Client: My antibody Fv covers a helical patch rich in lysine and arginine, plus nearby loops, on an RNA polymerase sigma-70 region 2 domain-containing protein from unclassified Elusimicrobiota.

The target is: MLKSYHARYKKISLAKERKLIARAQNGSRKSRDELVLRHLSFIAFRLNIKVFSPYLQQYGEDMFSAAIPILYQKVTSYNLNYKDRTGKHRPVRFSSYIWKRIDGFIIDYLRKEFRTIPLASATTGEIKIVHPRHHP

The starting Fv is: VH: QVKLVQSGAEVKKPGASVKVSCKASGYTFTDYDIAWVRQAPGQGLEWIGEIDPKDGETNYAQKFQGRATMTADTSTSTVYMELSSLRSEDTAVYYCAREDDDGIAMDVWGQGTTVTVSS VL: DIQMTQSPSSLSASVGDRVTITCQASQDIYDFLNWYQQKPGKAPKLLIYYTDKLESGVPSRFSGSGSGTDYTFTISSLQPEDIATYYCQQFQSDRETFGGGTKVEIK

Folding the sequences together gives this model.
């Protein structure tokens, strides 16, 4: 996924990222939307890594669109006061906070699509399902 | 040589409007937000609002919502702050200030513009 | 809006004294706090940003600390040129606010 606004989506510091999160949690729609826009490429990145290419071609756009609400949820749930087990503040990148939830969503989405695929498609002479069964 | 140069002193009557300019130089104008802060005689600093020169988006303190209007002219690297329905309580020095590229702090300040509202 | 309560409103101290100024926010501001110095007749000057980070060119006798709602600004050894009014400022919300200021004088 290629960004057309490279200057708008420049890498930002952890301090600026935390400011956007804090302002979004305090009701700023501008800060919320900017944070989400800056992480759309992260969704595309995870899809390209996690999804076998034929399934990416078939489901990629739907998965991308369906993952966007997860970013909004995670903005709300981010803990600005996070402390490690020694009691020290350990702020993390928003991408580090969300990646397991994005990957879990991708896996669950594909499992749901597998359940809708006709079982007869695996019989002799039919179109072969290219993604073998697996368990997470 | 980052510099903010403000327009000169203004004297206004109650009910009028005032428009203060702030000309930026020495940096990429559209990369940094500009805040406006005022200080009444003998009083503390009061944040009025801020503008993003890139897209013209603004945030105003609640007290100034509806009275303050900030605009940016990228062709002249100038920000304007207009305050309407002036009262004697609006007599103050008005500062523009540049926020750093992260928007954390006001790291460069204009010289201030004195606005006097007298009946 | 987030209210910033700064104390004391004024203080007088001798050269070499340790000076401490406090700010209390009406809600958690997550270290999003700056300190400014304003000398008479001049624009404010940034000293400390993001609670404890010293702006370039600022003497090391100035420092900041705190968390949550409670923040502290310290001058470790007051100098004659430190006569000024000091302001805290939160940037946690889109509607930023200043503390009321602390006027520091030499005895």
């Amino acid at each position: 996924m290629l960004k057309s606004y490279h200057a708008r989506y420049k890498k930002i510091s952890l301090a600026k990222e935390r400011k956007l999160i804090a302002r979004a949690q305090n009701g700023s729609r501008k800060s919320r939307d900017e944070l989400v826009l800056r992480h759309l490429s992260f969704i595309a990145f995870r899809l390209n890594i996690k999804v076998f290419s034929p399934y990416l071609q078939q489901y990629g756009e739907d998965m991308f669109s369906a993952a966007i609400p997860i970013l909004y949820q995670k903005v709300t749930s981010y803990n600005l006061n996070y402390k490690d087990r020694t009691g020290k503040h350990r702020p993390v990148r928003f991408s580090s906070y969300i990646w397991k939830r994005i990957d879990g969503f991708i896996i669950d989405y594909l499992r749901k699509e597998f359940r809708t695929i006709p079982l007869a498609s695996a019989t002799t002479g039919e179109i072969k399902i290219v993604h073998p069964r697996h368990h997470p | 040589q980052v510099k903010l140069v403000q327009s000169g002193a203004e004297v206004k009557k109650p009910g009028a409007s005032v428009k203060v300019s702030c000309k930026a130089s020495g940096y990429t104008f559209t990369d940094y937000d500009i805040a406006w802060v005022r200080q009444a005689p003998g009083q503390g600093l009061e944040w009025i609002g801020e503008i993003d020169p890139k897209d013209g988006e603004t945030n105003y303190a609640q007290k100034f919502q509806g009275r303050a209007t900030m605009t940016a002219d990228t062709s002249t690297s100038t920000v304007y702050m207009e305050l309407s329905s002036l009262r004697s309580e609006d007599t103050a020095v008005y500062y523009c200030a540049r926020e750093d590229d992260d928007g954390i702090a006001m790291d460069v300040w204009g010289q201030g513009t004195t606005v006097t509202v007298s009946s | 809006d987030i209210q910033m309560t700064q104390s004391p409103s004024s203080l007088s101290a001798s050269v070499g004294d340790r000076v401490t100024i406090t700010c209390q926010a009406s809600q958690d501001i997550y270290d999003f706090l700056n300190w400014y110095q304003q000398k008479p007749g001049k624009a404010p000057k940034l000293l400390i940003y993001y609670t404890d980070k010293l702006e370039s060119g600022v003497p090391s006798r100035f420092s900041g600390s705190g968390s949550g709602t409670d923040y502290t600004f310290t001058i470790s050894s007051l100098q004659p040129e430190d006569i000024a009014t000091y302001y805290c400022q939160q940037f946690q919300s889109d509607r930023e606010t200043f503390g009321g200021g602390t006027k520091v004088e030499i005895k």

Consultant: Every structure and change in binding here is predicted, not measured. Numbering runs sequentially along each chain. I mark binder residues heavy or light; the rest are the target's.

Client: Is the Fv a worse binder after D to Q at heavy position 102 and F to W at light position 32?

Consultant: Yes, it is predicted to bind far worse. Heavy D102 hydrogen-bonds to S13 and contacts K16 and K19, while light F32 lies against R18, K19 and A22. The candidate has no reliable placement. Both replacements are larger and may crowd the site.

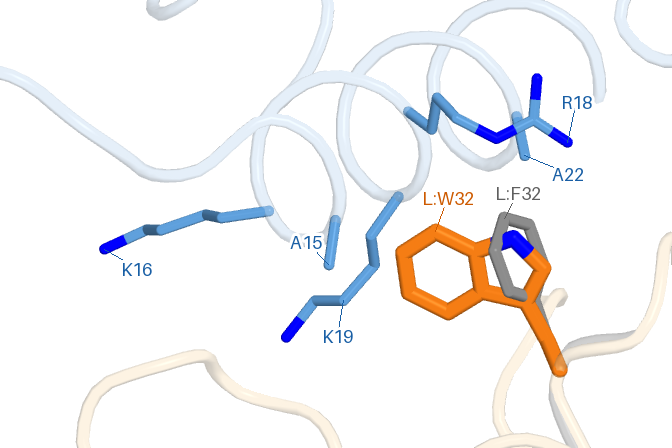
Light F32 (gray) to W (orange), overlaid on the earlier pose, with target R18, K19 and A22 (blue). Throughout, dashed lines are the polar contacts of just the one model drawn; the text counts only contacts that most of the models share.

Client: Are D to R at heavy position 101, S to Y at light 93 and E to W at light 96 deleterious?

Consultant: Yes, severely, in the prediction. Heavy D101 only grazes K16, but R23 engages the light S93 backbone and the light E96 carboxylate. No dependable complex emerges, perhaps because two bulky rings arrive as a salt bridge disappears.

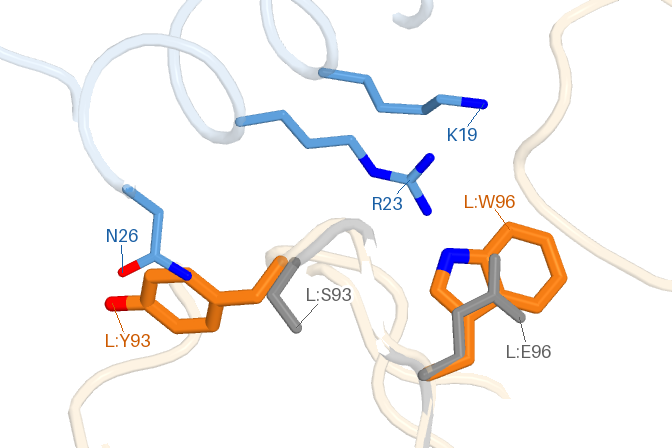
Light S93 to Y and E96 to W, overlaid on the earlier pose near target R23.

Client: Does G to S at heavy position 103, with Q to R at light 92 and S to T at light 93, bind less well?

Consultant: Yes, far less well, as modelled. Heavy G103 and light S93 make backbone hydrogen bonds to K19 and R23 respectively, and light Q92 skims A22, R23 and N26. The new contacts are too uncertain to assign blame.

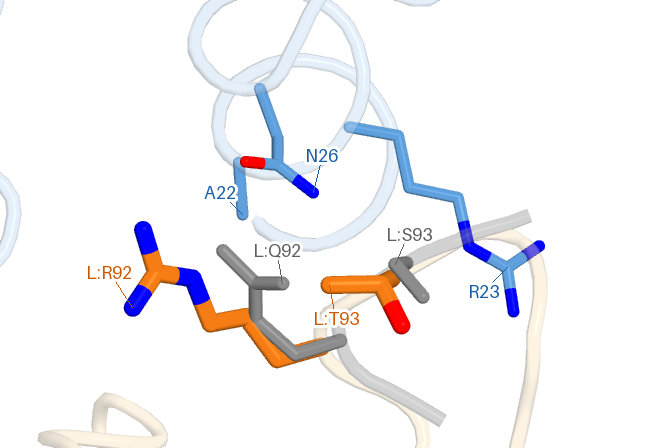
Light Q92 to R and S93 to T, with target A22, R23 and N26.

Client: Is binding worse after E to D at heavy position 57, E to Q at light 55 and S to T at light 93?

Consultant: No, it is predicted to be better, and this becomes the baseline. Heavy E57 merely rests against K30, whereas aspartate adds a salt bridge. Light T93 keeps the backbone bond to R23, and light 55 has no lasting contact either way. The shorter acid may position its charge better, though its effect isn't isolated.

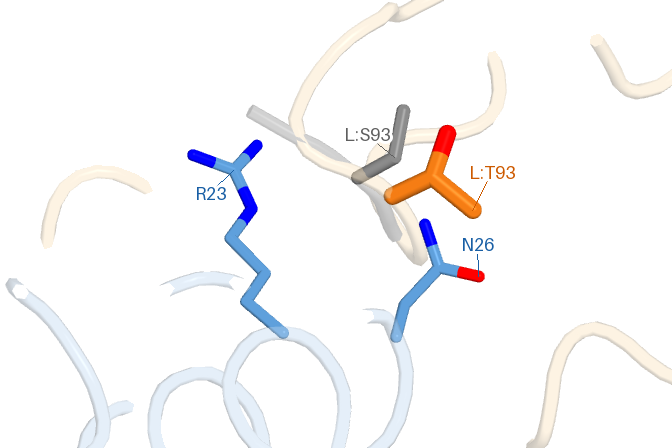
Light S93 to T, with target R23 and N26.

Client: Is D to S at heavy position 102 deleterious?

Consultant: Yes, the computed loss is large. Aspartate hydrogen-bonds to S13 and leans on K16; with serine, no convincing arrangement appears. This lone substitution suggests that the acid's reach or charge matters beside that lysine.

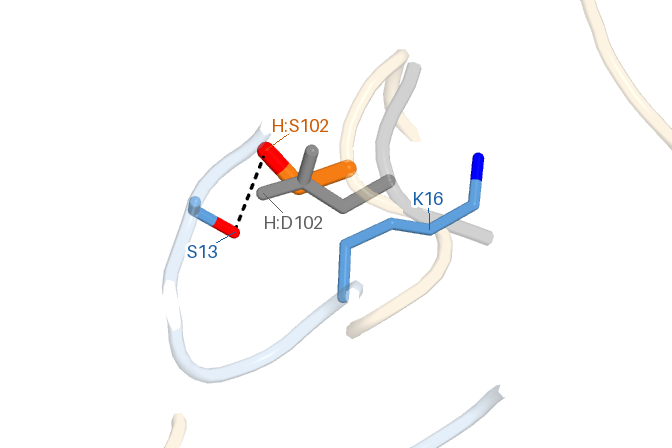
Heavy D102 to S, with target S13 and K16.

Client: Does I to E at heavy position 104, with Y to H at light 30, bind less well?

Consultant: Yes, much less well by prediction. Heavy I104 covers A15, and light Y30 covers L80 and N81. The candidate's placement is unresolved, but a charge beside alanine and a smaller polar ring beside leucine could each weaken nonpolar packing.

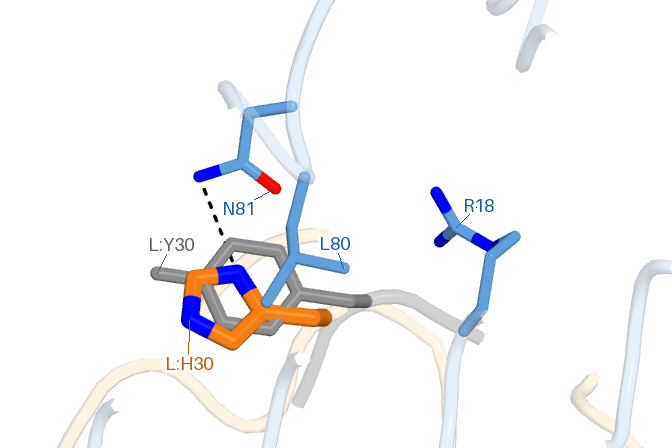
Light Y30 to H, with target R18, L80 and N81.

Client: Is it a worse binder after D to H at heavy position 102 and D to N at light 28?

Consultant: Yes, far worse in the model. These acids hydrogen-bond to S13 and N81 respectively, and their replacements yield no trustworthy complex. That fits a need for heavy D102, although light 28 may contribute.

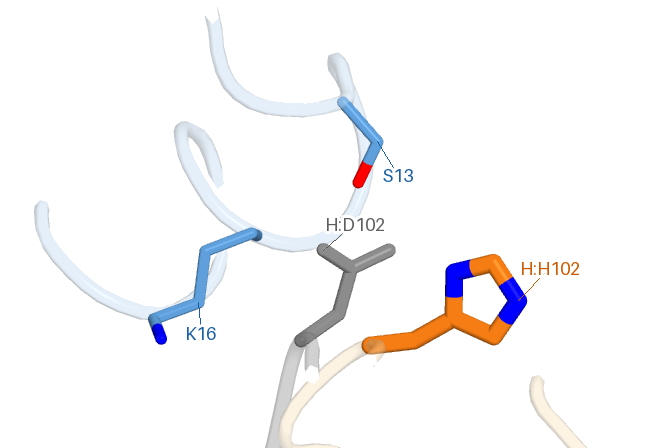
Heavy D102 to H, with target S13 and K16.

Client: In the light chain, are F to W at position 32, T to S at 93 and D to K at 94 deleterious?

Consultant: Yes, they are predicted to be very harmful. Light F32 sits on the helix, while the light T93 backbone and light D94 carboxylate hold R23. The new geometry is uncertain; lysine may repel R23, and tryptophan may be too large.

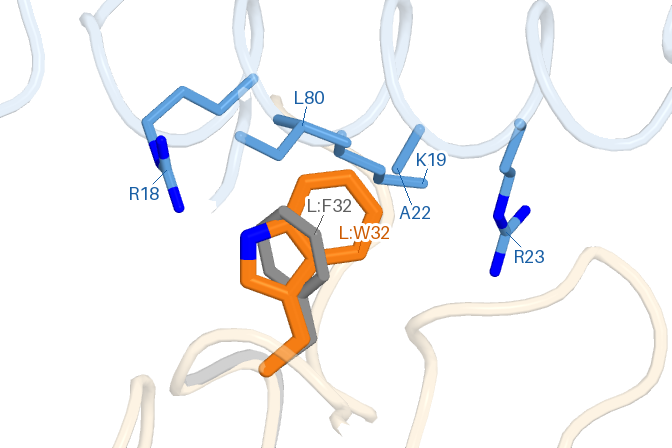
Light F32 to W, overlaid on the earlier pose near target R18, K19 and A22.

Client: Does Y to L at light position 30, with T to E at light 93, bind less well?

Consultant: Yes, predicted binding falls. Leucine keeps the tyrosine's contact with L80 but not N81, and light D28 loses its N81 hydrogen bond. Light E93 gives up the backbone bond to R23. New packing between light D94 and R23 apparently cannot compensate.

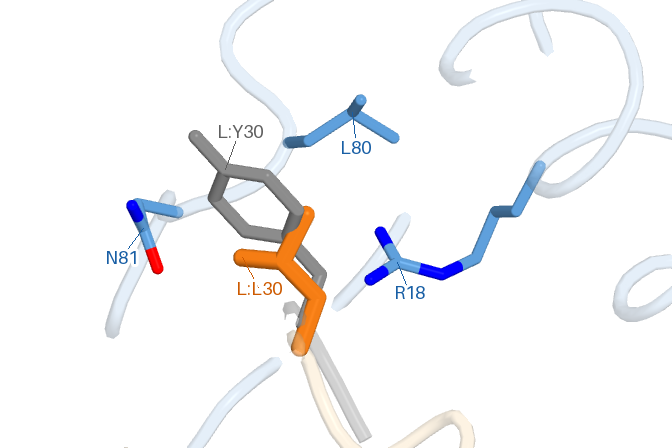
Light Y30 to L, with target R18, L80 and N81.

Client: Is binding worse after G to Q at heavy position 103 and Y to F at light 30?

Consultant: Yes, far worse, as computed, with no settled placement. A side chain at heavy 103 may disrupt its backbone bond to K19. Phenylalanine retains a ring for L80 and N81, but the missing hydroxyl could also matter.

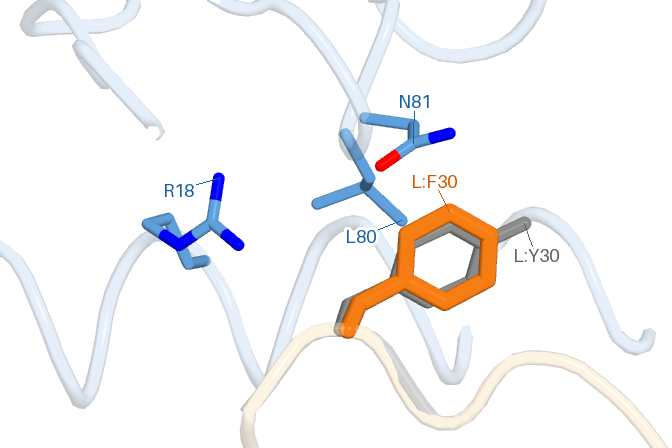
Light Y30 to F, overlaid on the earlier pose near target L80 and N81.

Client: Is I to L at heavy position 104 deleterious?

Consultant: No, it is predicted to be advantageous and joins the baseline. Both side chains rest on A15, so the contacts don't explain the gain. Leucine branches farther from the backbone and may fit more comfortably.

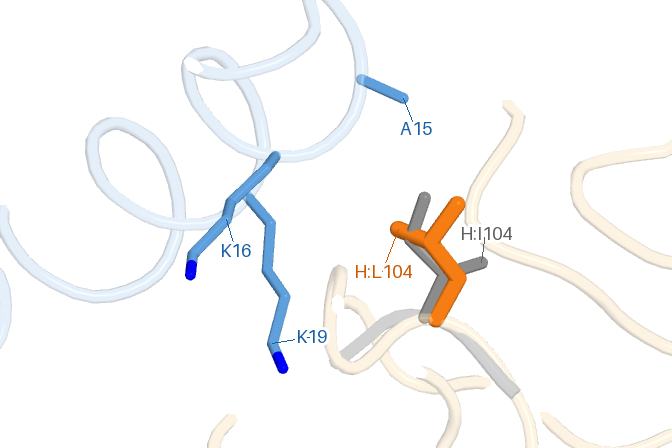
Heavy I104 to L, with target A15, K16 and K19.

Client: Does G to K at heavy position 103, with F to Y at light 91, bind less well?

Consultant: Yes, modelled binding drops sharply. Light Y91 preserves the contacts with K19 and R23, but heavy 103 loses its backbone bond to K19, and heavy D102 leaves S13 and K16. Heavy E99 gains a salt bridge to K19, and heavy D101 and L104 engage K16. I suspect lysine rearranges this heavy loop unfavorably.

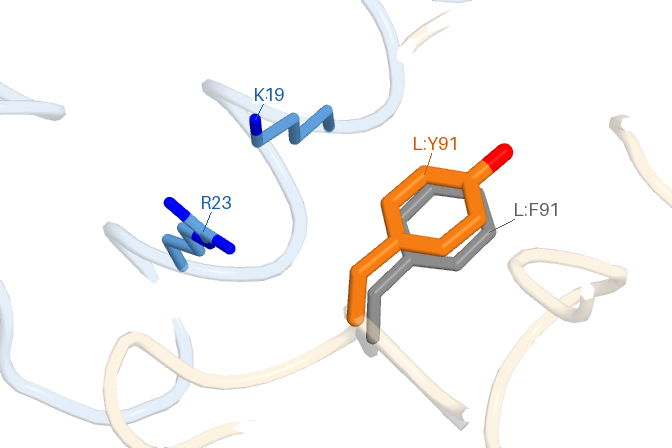
Light F91 to Y, with target K19 and R23.

Client: Is it a worse binder after D to Y at heavy position 52 and F to Y at light 32?

Consultant: Yes, it is expected to be far worse. Heavy 52 loses the charge that pairs with K30, and light 32 adds a hydroxyl where its ring meets R18, K19 and A22. Without a credible complex, either remains suspect.

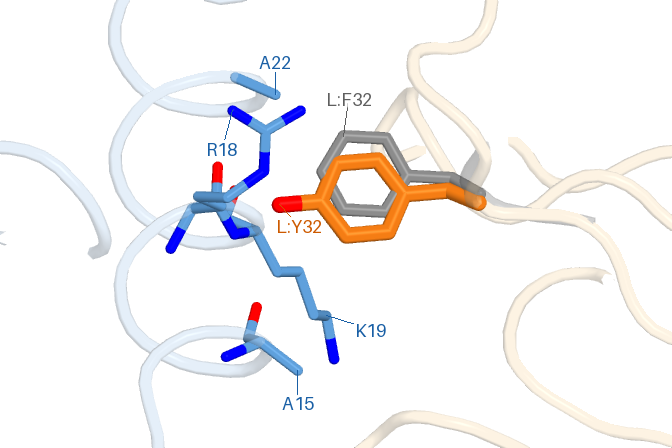
Light F32 to Y, overlaid on the earlier pose near target R18, K19 and A22.

Client: In the light chain, are D to I at position 28, F to Q at 91 and D to W at 94 deleterious?

Consultant: Yes, deleterious by prediction. Light I28 loses the N81 hydrogen bond, light Q91 trades packing on K19 for a hydrogen bond, and light W94 settles against S28, which aspartate only brushes in this baseline. Light Y30 gains a backbone bond to R18, but light F32 stops packing against A22, as does heavy D57 against K30. The losses seem to dominate.

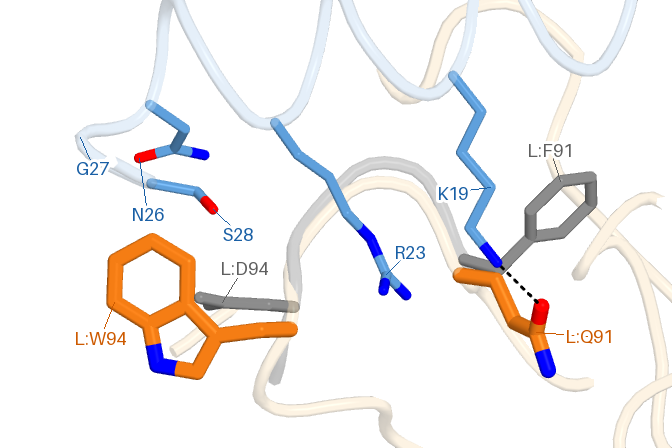
Light D94 to W and F91 to Q, with target K19, R23 and S28.

Client: Does E to D at heavy position 50, with D to Y at heavy 101, bind less well?

Consultant: No, about as well in the model, so the baseline stays. The shortened heavy 50 loses its R23 salt bridge, heavy 101 remains peripheral, and light Y30 gains a backbone bond to R18. The other partners of R23 may cushion the loss.

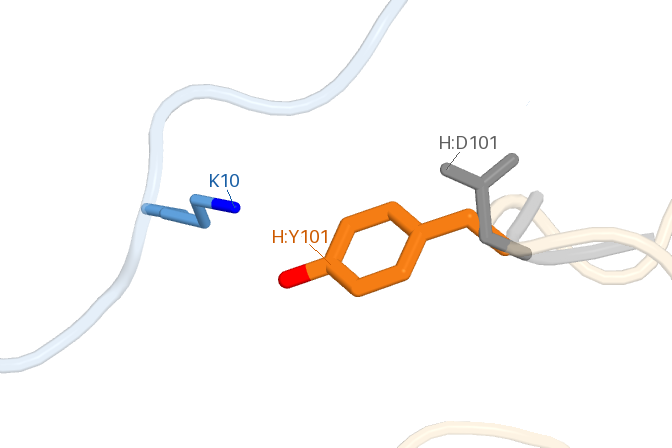
Heavy D101 to Y, with target K10.

Client: Is binding worse after Y to S at heavy position 32 and Q to R at light 92?

Consultant: No, predicted binding improves, and both carry forward. Heavy 32 makes no stable contact before or after, and light 92 stays against A22. Heavy E99 gains a salt bridge to K19, suggesting an indirect benefit from either substitution or both.

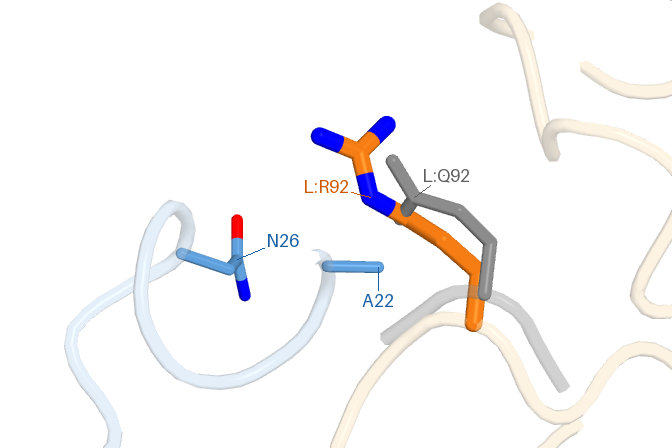
Light Q92 to R, with target A22 and N26.

Client: Is D to G at heavy position 55 deleterious?

Consultant: No, it is computed to be roughly neutral, and the baseline keeps aspartate. Glycine forfeits a salt bridge to K30, perhaps cheaply because heavy D52 and D57 also pair with that lysine.

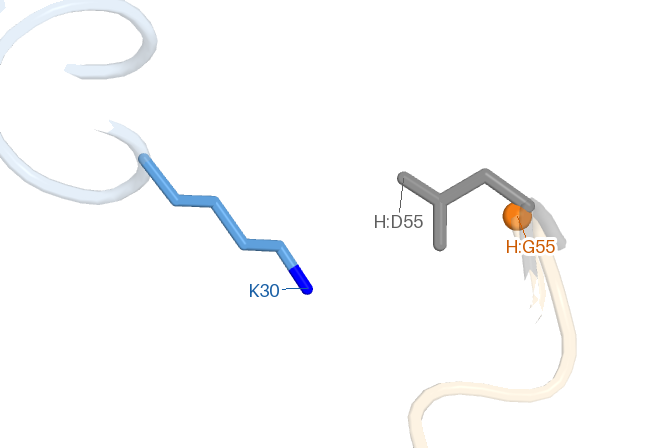
Heavy D55 to G, with target K30.

Client: Which design is best overall?

Consultant: The one carrying heavy S32, D57 and L104 with light Q55, R92 and T93. It is predicted to bind far better than the start, with moderate confidence in the interface.

Its sequence is: VH: QVKLVQSGAEVKKPGASVKVSCKASGYTFTDSDIAWVRQAPGQGLEWIGEIDPKDGDTNYAQKFQGRATMTADTSTSTVYMELSSLRSEDTAVYYCAREDDDGLAMDVWGQGTTVTVSS VL: DIQMTQSPSSLSASVGDRVTITCQASQDIYDFLNWYQQKPGKAPKLLIYYTDKLQSGVPSRFSGSGSGTDYTFTISSLQPEDIATYYCQQFRTDRETFGGGTKVEIK

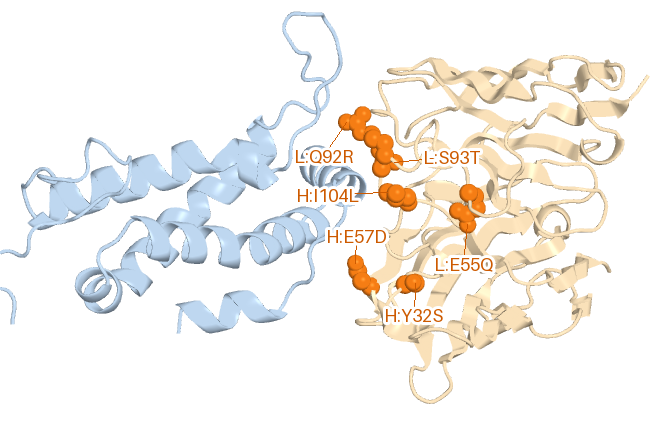
The final complex, with the target pale blue, the binder pale orange and substituted side chains as orange spheres.

Client: What does this target want from a binder?

Consultant: The predictions favor acids facing its positive charges: heavy D52 and D57 at K30, heavy E99 at K19, and light D94 and E96 at R23. The bridges from heavy E50 and D55 look more dispensable. They also favor aspartate at heavy 102 beside S13 and K16, glycine at heavy 103 beside K19, and leucine at heavy 104 on A15. Light Y30, F32 and F91 supply aromatic packing, while light D28 bonds to N81 and the light T93 backbone to R23.

Avoid replacing heavy D102. More tentatively, since these substitutions come in combinations, avoid side chains at heavy 103, charge at heavy 104, altered rings at light 30 and 32, and bulky or positive replacements for the light-chain acids around R23.